The ribosomal silencing factor RsfS of Gammaproteobacteria poses a problem of mixed chemistry. Its largely helical binding site sets acidic side chains among lysines, histidines and an arginine, with little hydrophobic surface. An antibody must compensate these polar groups for the water it displaces.

Target sequence: MQGKALQDFVIDKIDDLKGQDIVAIDVHGKSSITDCMIICTGTSTRHVMSIADHVVQESRAAGMLPLGVEGEAAADWIVVDLGDVMVHVMQEESRRLYELEKTLELMREVAAGGRWHQNAGLGTDRL

Starting antibody Fv: VH: QVQLVQSGAEVKKPGASVKVSCKAFGYRFFLYLIHWVRQAPGQGLEWVGWIDSDDGETNYAQKFQGRVTMTRDTSISTAYMELSRLRSDDTAVYYCARSYAGAGYLDIWGQGTMVTVSS VL: DIQMTQSPSSVSASVGDRVTIACRASESVGNDLNWYQQRPGKAPQLLIYAASRLQSGVPSRFSGSGSGTDFTLTINSLQPEDFATYYCQQDDETPYTFGGGTKLEIK

Predicted starting complex, target first:
Amino acid sequence: MQGKALQDFVIDKIDDLKGQDIVAIDVHGKSSITDCMIICTGTSTRHVMSIADHVVQESRAAGMLPLGVEGEAAADWIVVDLGDVMVHVMQEESRRLYELEKTLELMREVAAGGRWHQNAGLGTDRL
Amino acid sequence: QVQLVQSGAEVKKPGASVKVSCKAFGYRFFLYLIHWVRQAPGQGLEWVGWIDSDDGETNYAQKFQGRVTMTRDTSISTAYMELSRLRSDDTAVYYCARSYAGAGYLDIWGQGTMVTVSS
Amino acid sequence: DIQMTQSPSSVSASVGDRVTIACRASESVGNDLNWYQQRPGKAPQLLIYAASRLQSGVPSRFSGSGSGTDFTLTINSLQPEDFATYYCQQDDETPYTFGGGTKLEIK
């Protein structure tokens, strides 16, 4: 499963647990680690954990092993890397503080110059 | 594998109490509610209540309020339902089932525990 | 409490038939309506949640529709293993009440 089908799958799994304010940002077209960023809000650390857990478990059941999961310890911002789609599940405070979708939109504009992003948020910094 | 395994069948006299256990395997127990649903012989399904595996908060159907107590032990991922002052019309199969907290659809069910109340 | 009424109480059908089962709530439950299959001697199994969402592993011949108070479970091209009792359940507000069930018998 990939591309639009993977986006729709992820959105459905977030909706299953009533994840809020779902935004999909298309980052395809330039040098890209992923094609799409999906961002949603959970109302508590437990809700953020539940949404992320559901995405992970349903992806595994569909034969897609996640490439990585980061941020589960604090659970104010969890990232699930599915390759073509990168999922950000955040509490409202973390989402407002980091303004991730605005930063990613700006990075897409700058990526016309050859770069779109290296670190998407907490727990996704790679060596 | 994700599963719920319940304790064995019970035979009780009217006025007694019964405590049924439900042990969870293969998933993060604290993310879910455990619901209890019963089914009298030849009858439909009746929701008894739920317990939140995380903090132990409960919600009981009014019909059972005052007779049912739900508890859990997070160290062994086990939920319990105790029903007191048993009557013959409490004879049923008692199921446990899970949902995510904040949801009410029951995606995994235990095998059921037959409770028979007879004089 | 929200009353859930299923109809018919039983239905007899042949393999390959299309079967529909109705569920009515006494007040609106939005899309908070689930369907379960119970084979004889077994625990119920989730088929459909949120009125129309198919549970993982459930055959695509099962579908759900409706919202508010009137809901339908449809089985297209009935198979021998579909012999079971079907229950609707609302999860809009506690107590999460079930319908009375519909027993599906294969001719």
């Amino acid at each position: 499963m990939q591309g639009k089908a993977l986006q729709d799958f992820v959105i459905d799994k977030i909706d299953d647990l009533k994840g809020q304010d779902i935004v999909a940002i298309d980052v395809h077209g330039k040098s890209s680690i992923t094609d799409c960023m999906i961002i949603c809000t959970g109302t508590s650390t437990r809700h953020v954990m539940s949404i992320a857990d559901h995405v992970v478990q349903e992806s595994r059941a569909a034969g897609m092993l996640p490439l990585g999961v980061e941020g589960e310890a604090a659970a104010d911002w969890i990232v699930v890397d599915l390759g073509d789609v990168m999922v950000h599940v955040m509490q409202e405070e973390s989402r407002r503080l980091y303004e991730l979708e605005k930063t990613l939109e700006l990075m897409r504009e700058v990526a016309a110059g050859g770069r779109w992003h290296q670190n998407a948020g907490l727990g996704t910094d790679r060596l | 594998q994700v599963q719920l395994v319940q304790s064995g069948a019970e035979v009780k006299k009217p006025g007694a109490s019964v405590k049924v256990s439900c042990k969870a395997f293969g998933y993060r127990f604290f993310l879910y509610l455990i619901h209890w649903v019963r089914q009298a012989p030849g009858q439909g399904l009746e929701w008894v209540g739920w317990i939140d595996s995380d903090d132990g908060e409960t919600n009981y159907a009014q019909k059972f309020q005052g007779r049912v107590t739900m508890t859990r032990d997070t160290s062994i991922s086990t939920a319990y339902m105790e029903l007191s002052r048993l009557r013959s019309d409490d004879t049923a199969v008692y199921y446990c089932a899970r949902s995510y907290a904040g949801a009410g659809y029951l995606d995994i069910w235990g095998q059921g525990t037959m409770v028979t109340v007879s004089s | 409490d929200i009353q859930m009424t299923q109809s018919p109480s039983s239905v007899s059908a042949s393999v390959g038939d299309r079967v529909t089962i109705a569920c009515r709530a006494s007040e609106s439950v939005g899309n908070d309506l689930n369907w379960y299959q119970q084979r004889p001697g077994k625990a119920p199994q989730l088929l459909i949640y949120a009125a129309s969402r198919l549970q993982s592993g459930v055959p695509s011949r099962f579908s759900g529709s409706g919202s508010g108070t009137d809901f339908t479970l449809t089985i297209n091209s009935l198979q021998p293993e579909d012999f079971a009792t079907y229950y609707c359940q609302q999860d809009d507000e506690t107590p999460y009440t079930f319908g009375g069930g519909t027993k599906l018998e294969i001719k």

All structures and outcomes here are computed predictions, not measurements. Numbering is sequential along each chain, and antibody residues are marked heavy-chain or light-chain.

## Mutant 1

Heavy-chain Arg28, in CDR-H1, forms salt bridges with target Asp53 and Glu72. Does the R28L mutant bind less well than the starting design?

Prediction: Yes, far less well. No reliable binding arrangement emerges, probably because leucine cannot pair with either carboxylate.

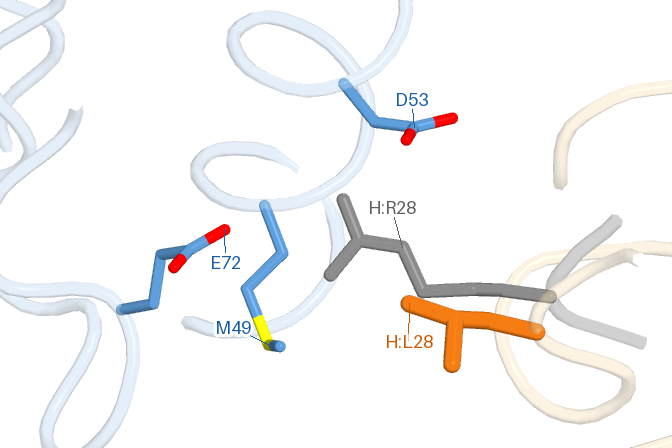
Heavy-chain R28L, with the old side chain gray, the new one orange, and target Met49, Asp53 and Glu72 blue. These views use one predicted model apiece and draw its polar contacts as dashes; the discussion ignores those that don't recur across predictions.

## Mutant 2

Light-chain Arg53, in CDR-L2, pairs with target Asp16. Is R53K better, worse or the same for binding, compared with the running best?

Prediction: Better, and it is carried forward. Lysine forms salt bridges with target Asp12, Asp15 and Asp16, suggesting that its compact charged tip fits this acidic cluster.

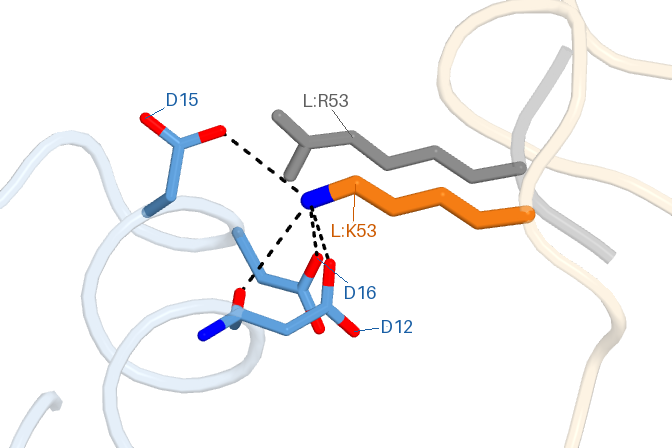
Light-chain R53K with target Asp12, Asp15 and Asp16.

## Mutant 3

Heavy-chain Ala101, in CDR-H3, rests against target Arg46. If you tried A101M, what would you anticipate?

Prediction: A decline. Methionine touches the same arginine and gains no partner, so its extra bulk may be hard to accommodate.

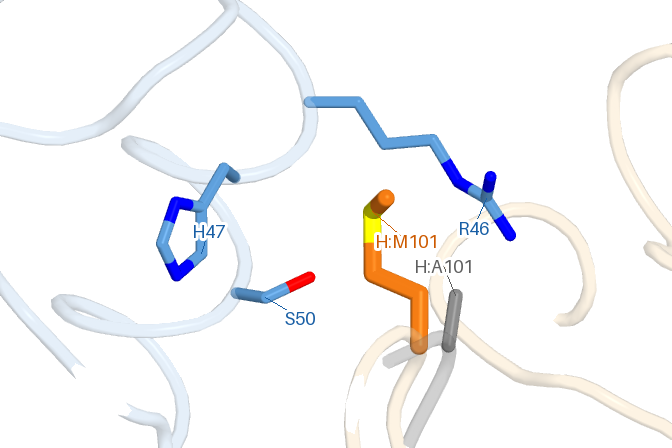
Heavy-chain A101M with target Arg46, His47 and Ser50.

## Mutant 4

Heavy-chain Tyr32, in CDR-H1, only grazes target Arg46 and Asp53. What would you expect from Y32F?

Prediction: Probably stronger binding, and the substitution is kept. Phenylalanine makes the same faint contacts, while heavy-chain Tyr100 now packs against target Asp53. Removing the hydroxyl may help indirectly, by letting that other ring settle.

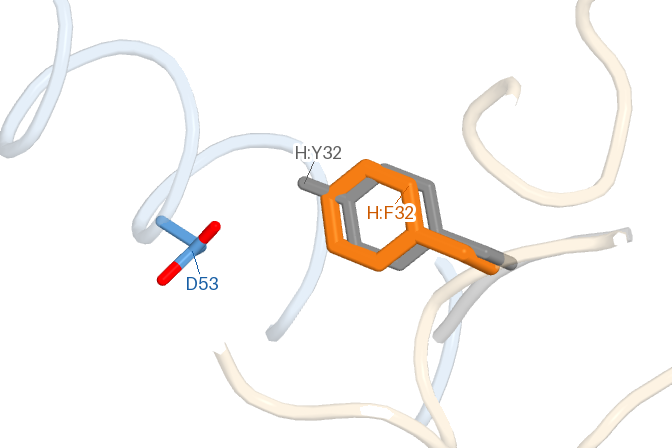
Heavy-chain Y32F with target Asp53.

## Mutant 5

Light-chain Lys53 bridges target Asp12, Asp15 and Asp16, and now also packs against Asp12 and hydrogen-bonds to its backbone. Does the K53R mutant bind less well than the running best?

Prediction: Yes, less well. Arginine keeps the backbone bond but loses the packing and salt bridge with target Asp12. Shape seems to matter alongside charge.

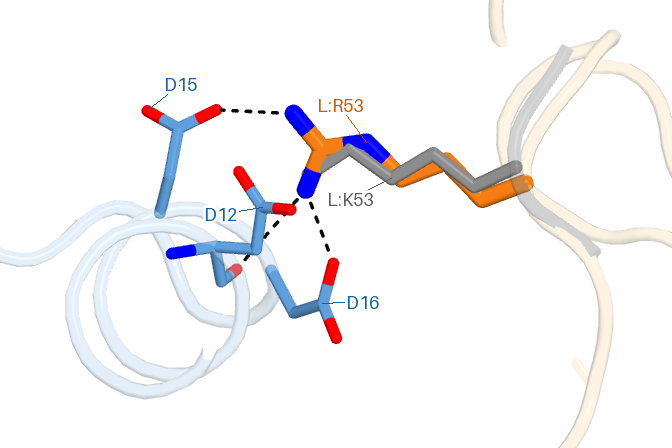
Light-chain K53R with target Asp12, Asp15 and Asp16.

## Mutant 6

Heavy-chain Phe32 brushes target Arg46 and Asp53, while heavy-chain Tyr105, in CDR-H3, skims target Asp16, Leu17 and His54. Is F32Y with Y105P better, worse or the same?

Prediction: Worse. The restored tyrosine hydrogen-bonds to target Asp53, but proline makes no lasting contact. Heavy-chain Tyr100 stops packing against Asp53, and light-chain Lys53 loses its backbone bond. Undoing Y32F probably contributes, while proline's share is unknown.

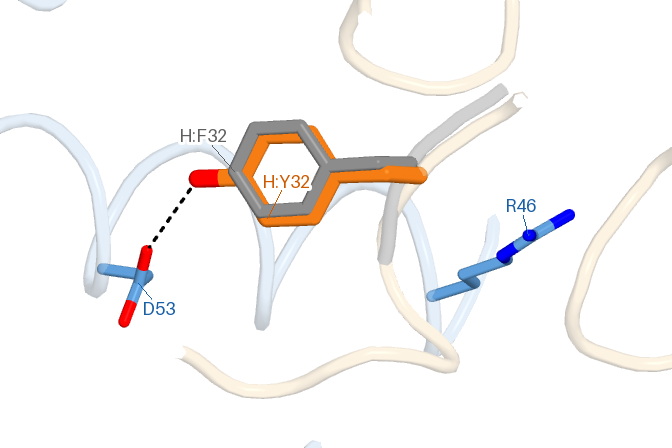
Heavy-chain F32Y with target Arg46 and Asp53.

## Mutant 7

Light-chain Lys53 pairs with the target's Asp12, Asp15 and Asp16. If you tried K53Y, what outcome would you anticipate?

Prediction: A large decline. The antibody cannot be placed with confidence, plausibly because a bulky neutral ring leaves the acidic cluster without its countercharge.

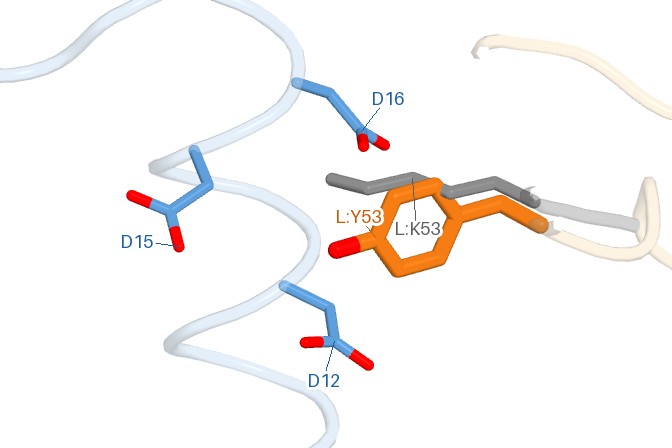
Light-chain K53Y with target Asp12, Asp15 and Asp16.

## Mutant 8

Light-chain Tyr49, a framework residue, hydrogen-bonds to target Lys13 and Asp16 and lies against the latter. What would you expect from Y49D?

Prediction: Much weaker binding, most likely. Aspartate loses these contacts and puts a negative charge near target Asp16, so repulsion probably compounds the loss.

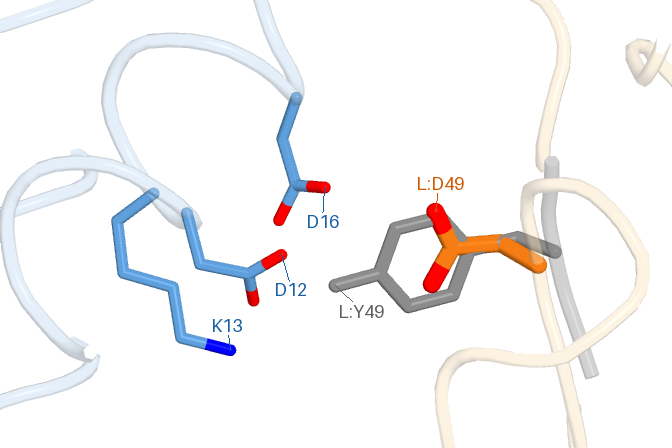
Light-chain Y49D with target Asp12, Lys13 and Asp16.

## Mutant 9

Heavy-chain Arg28 bridges target Asp53 and Glu72, and heavy-chain Leu31 packs against target Met49 and Asp53. Does a mutant carrying R28Y and L31F bind less well than the running best?

Prediction: Yes, far less well, with no dependable model of the complex. Losing the positive charge could suffice, as R28L suggests, so L31F cannot be judged separately.

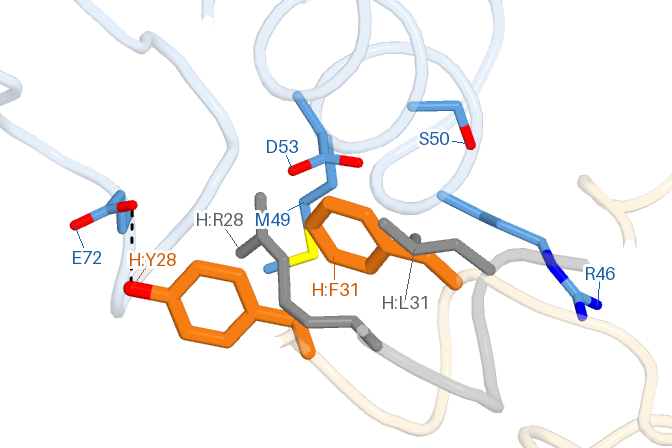
Heavy-chain R28Y and L31F with target Arg46, Met49, Ser50, Asp53 and Glu72.

## Mutant 10

Heavy-chain Ala103, in CDR-H3, just reaches target Leu17. Is A103E better, worse or the same for binding?

Prediction: About the same, so it is not kept. Glutamate packs against target Leu17 and forms a salt bridge with Lys18, while light-chain Lys53 loses its backbone bond. That loss, or the cost of dehydrating a carboxylate, may cancel the gain.

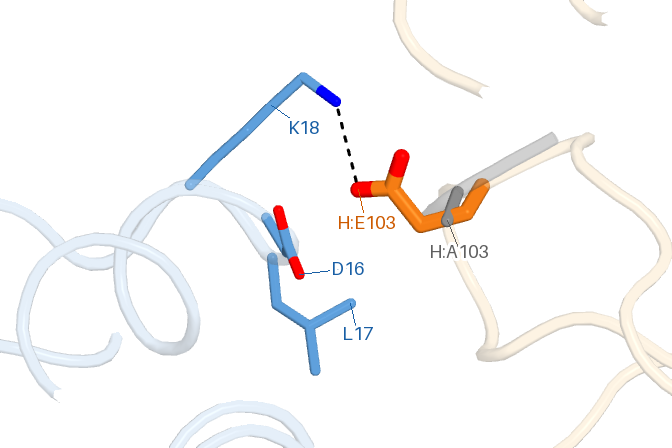
Heavy-chain A103E with target Asp16, Leu17 and Lys18.

## Mutant 11

Heavy-chain Phe32 lightly touches target Arg46 and Asp53, as heavy-chain Tyr105 does target Asp16, Leu17 and His54. If you tried F32E with Y105H, what would you anticipate?

Prediction: A steep decline, leaving the binding arrangement uncertain. Glutamate may repel target Asp53, or the original rings may support the loops, but the two substitutions cannot be separated here.

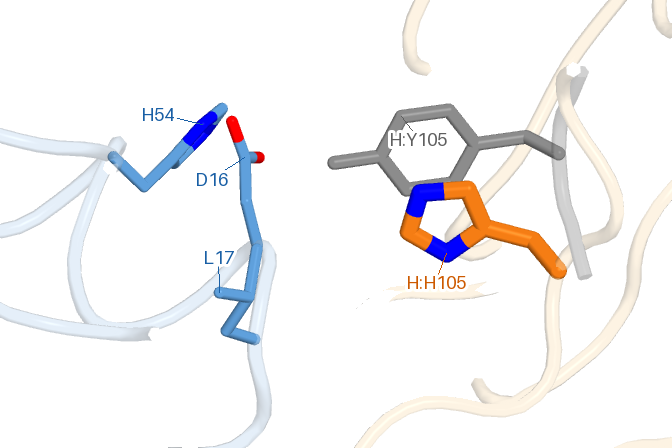
Heavy-chain Y105H with target Asp16, Leu17 and His54.

## Mutant 12

Light-chain Tyr49 makes hydrogen bonds with target Lys13 and Asp16 and leans on Asp16. What would you expect if Y49W were applied?

Prediction: Likely much weaker binding. Tryptophan still packs against target Asp16, but both hydrogen bonds disappear, as does the backbone bond from light-chain Lys53. An aromatic ring alone appears insufficient.

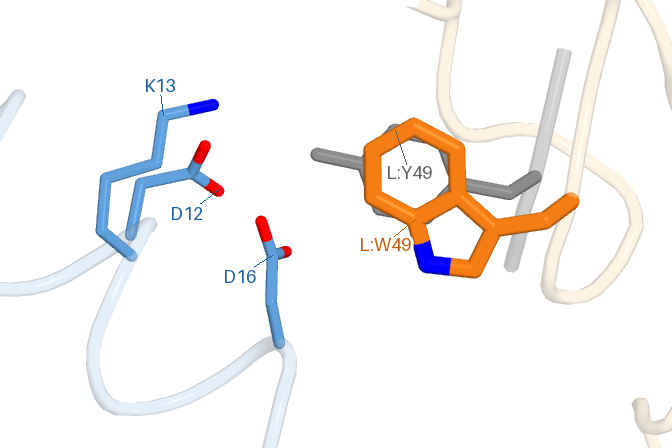
Light-chain Y49W with target Asp12, Lys13 and Asp16.

## Mutant 13

Heavy-chain Arg28 packs against target Asp53 and bridges it and Glu72. Heavy-chain Phe30 rests on target Met49 and makes a backbone hydrogen bond to Arg46. Does R28K with F30W bind less well than the running best?

Prediction: No, about as well, and the running best stands. The salt bridges and the bond to target Arg46 survive, although both packing contacts and the backbone bond from light-chain Lys53 go. Retaining the charge may be what matters most.

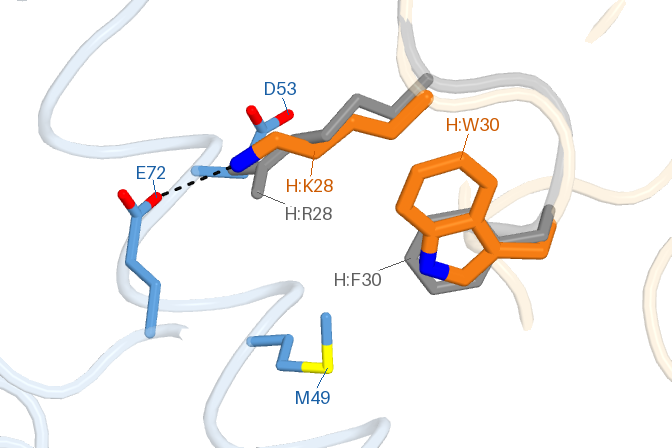
Heavy-chain R28K and F30W with target Met49, Asp53 and Glu72.

## Mutant 14

Heavy-chain Phe32 grazes target Arg46 and Asp53, and light-chain Asp32, in CDR-L1, scarcely meets target Lys18. Is heavy-chain F32Y with light-chain D32N better, worse or the same?

Prediction: Worse. Both positions keep their faint contacts, but heavy-chain Tyr100 and Ala101 stop packing against target Asp53 and Arg46, respectively, and light-chain Lys53 loses its backbone bond. The restored hydroxyl is again a suspect, though D32N may contribute.

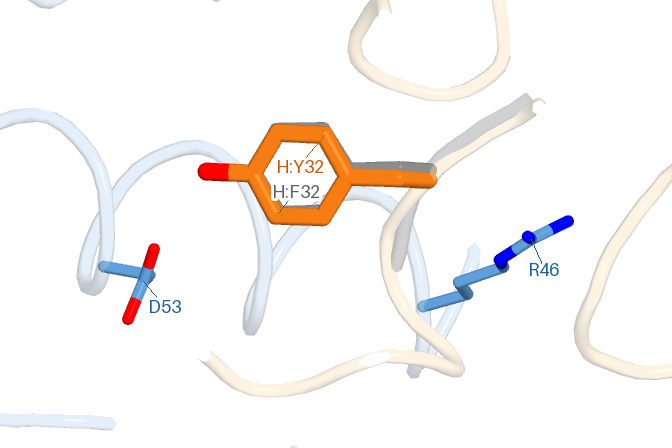
Heavy-chain F32Y with target Arg46 and Asp53.

## Mutant 15

Heavy-chain Tyr100, in CDR-H3, nestles among target Leu17, Ser50, Asp53 and His54, hydrogen-bonding to Asp53 and the His54 backbone. If you tried Y100I, what would you anticipate?

Prediction: A large decline. No convincing complex emerges, presumably because isoleucine supplies neither the broad ring nor the hydroxyl.

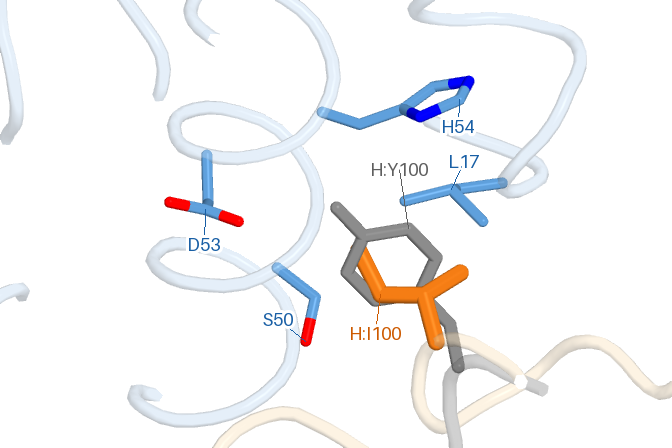
Heavy-chain Y100I with target Leu17, Ser50, Asp53 and His54.

## Mutant 16

Heavy-chain Gly102, in CDR-H3, has no consistent target contact, and heavy-chain Tyr105 skims target Asp16, Leu17 and His54. What would you expect from G102Y with Y105F?

Prediction: Probably stronger binding, and both are kept. The new tyrosine packs against target Leu17, Arg46, His47 and Ser50, and hydrogen-bonds to Ser44 and the His47 backbone. Phenylalanine only brushes target Asp16 and His54, and heavy-chain Ala101 no longer packs against target Arg46. Filling unused space plausibly explains the gain, but neither substitution is tested alone.

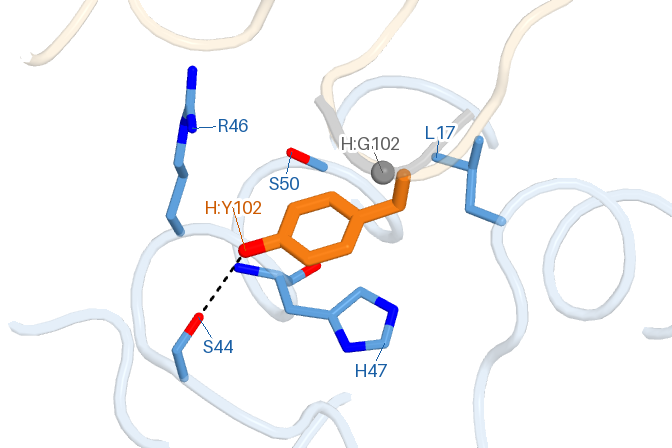
Heavy-chain G102Y with target Leu17, Ser44, Arg46, His47 and Ser50.

## What the predictions favor

The best design overall is Mutant 16, which carries light-chain R53K and heavy-chain Y32F, G102Y and Y105F. It is predicted to bind far better than the starting design, through a confidently modelled interface.

Final sequence: VH: QVQLVQSGAEVKKPGASVKVSCKAFGYRFFLFLIHWVRQAPGQGLEWVGWIDSDDGETNYAQKFQGRVTMTRDTSISTAYMELSRLRSDDTAVYYCARSYAYAGFLDIWGQGTMVTVSS VL: DIQMTQSPSSVSASVGDRVTIACRASESVGNDLNWYQQRPGKAPQLLIYAASKLQSGVPSRFSGSGSGTDFTLTINSLQPEDFATYYCQQDDETPYTFGGGTKLEIK

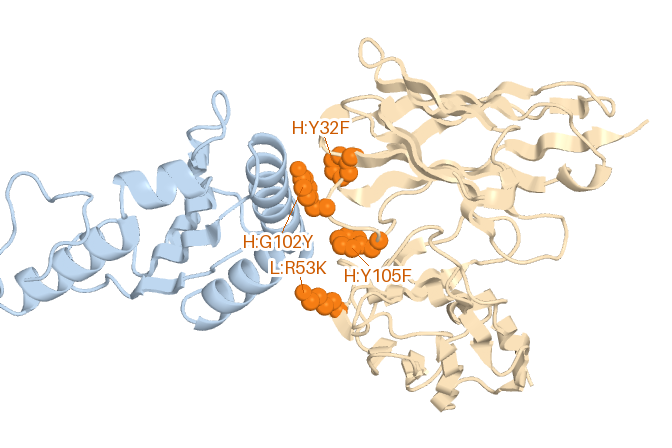
The whole final complex, with the target pale blue, the antibody pale orange and side chains that differ from the start as orange spheres.

The predictions favor positive charges facing the target's acidic patches. Light-chain position 53 prefers lysine against target Asp12, Asp15 and Asp16. Heavy-chain position 28 pairs with target Asp53 and Glu72 through arginine, or lysine when tested alongside F30W. In return, heavy-chain Asp52 offers a carboxylate to target Arg46.

They also favor tyrosines that both pack and hydrogen-bond: light-chain Tyr49, heavy-chain Tyr100 and probably heavy-chain Tyr102. Hydrophobic heavy-chain Phe30 and Leu31 cover target Met49, while heavy-chain position 32 does best with phenylalanine.

The changes to avoid, on these predictions, are neutralizing either positive charge, replacing light-chain Tyr49 or heavy-chain Tyr100, and enlarging heavy-chain Ala101 to methionine. An acid placed directly against the target's carboxylates also looks unfavorable, and an added salt bridge elsewhere need not bring any gain.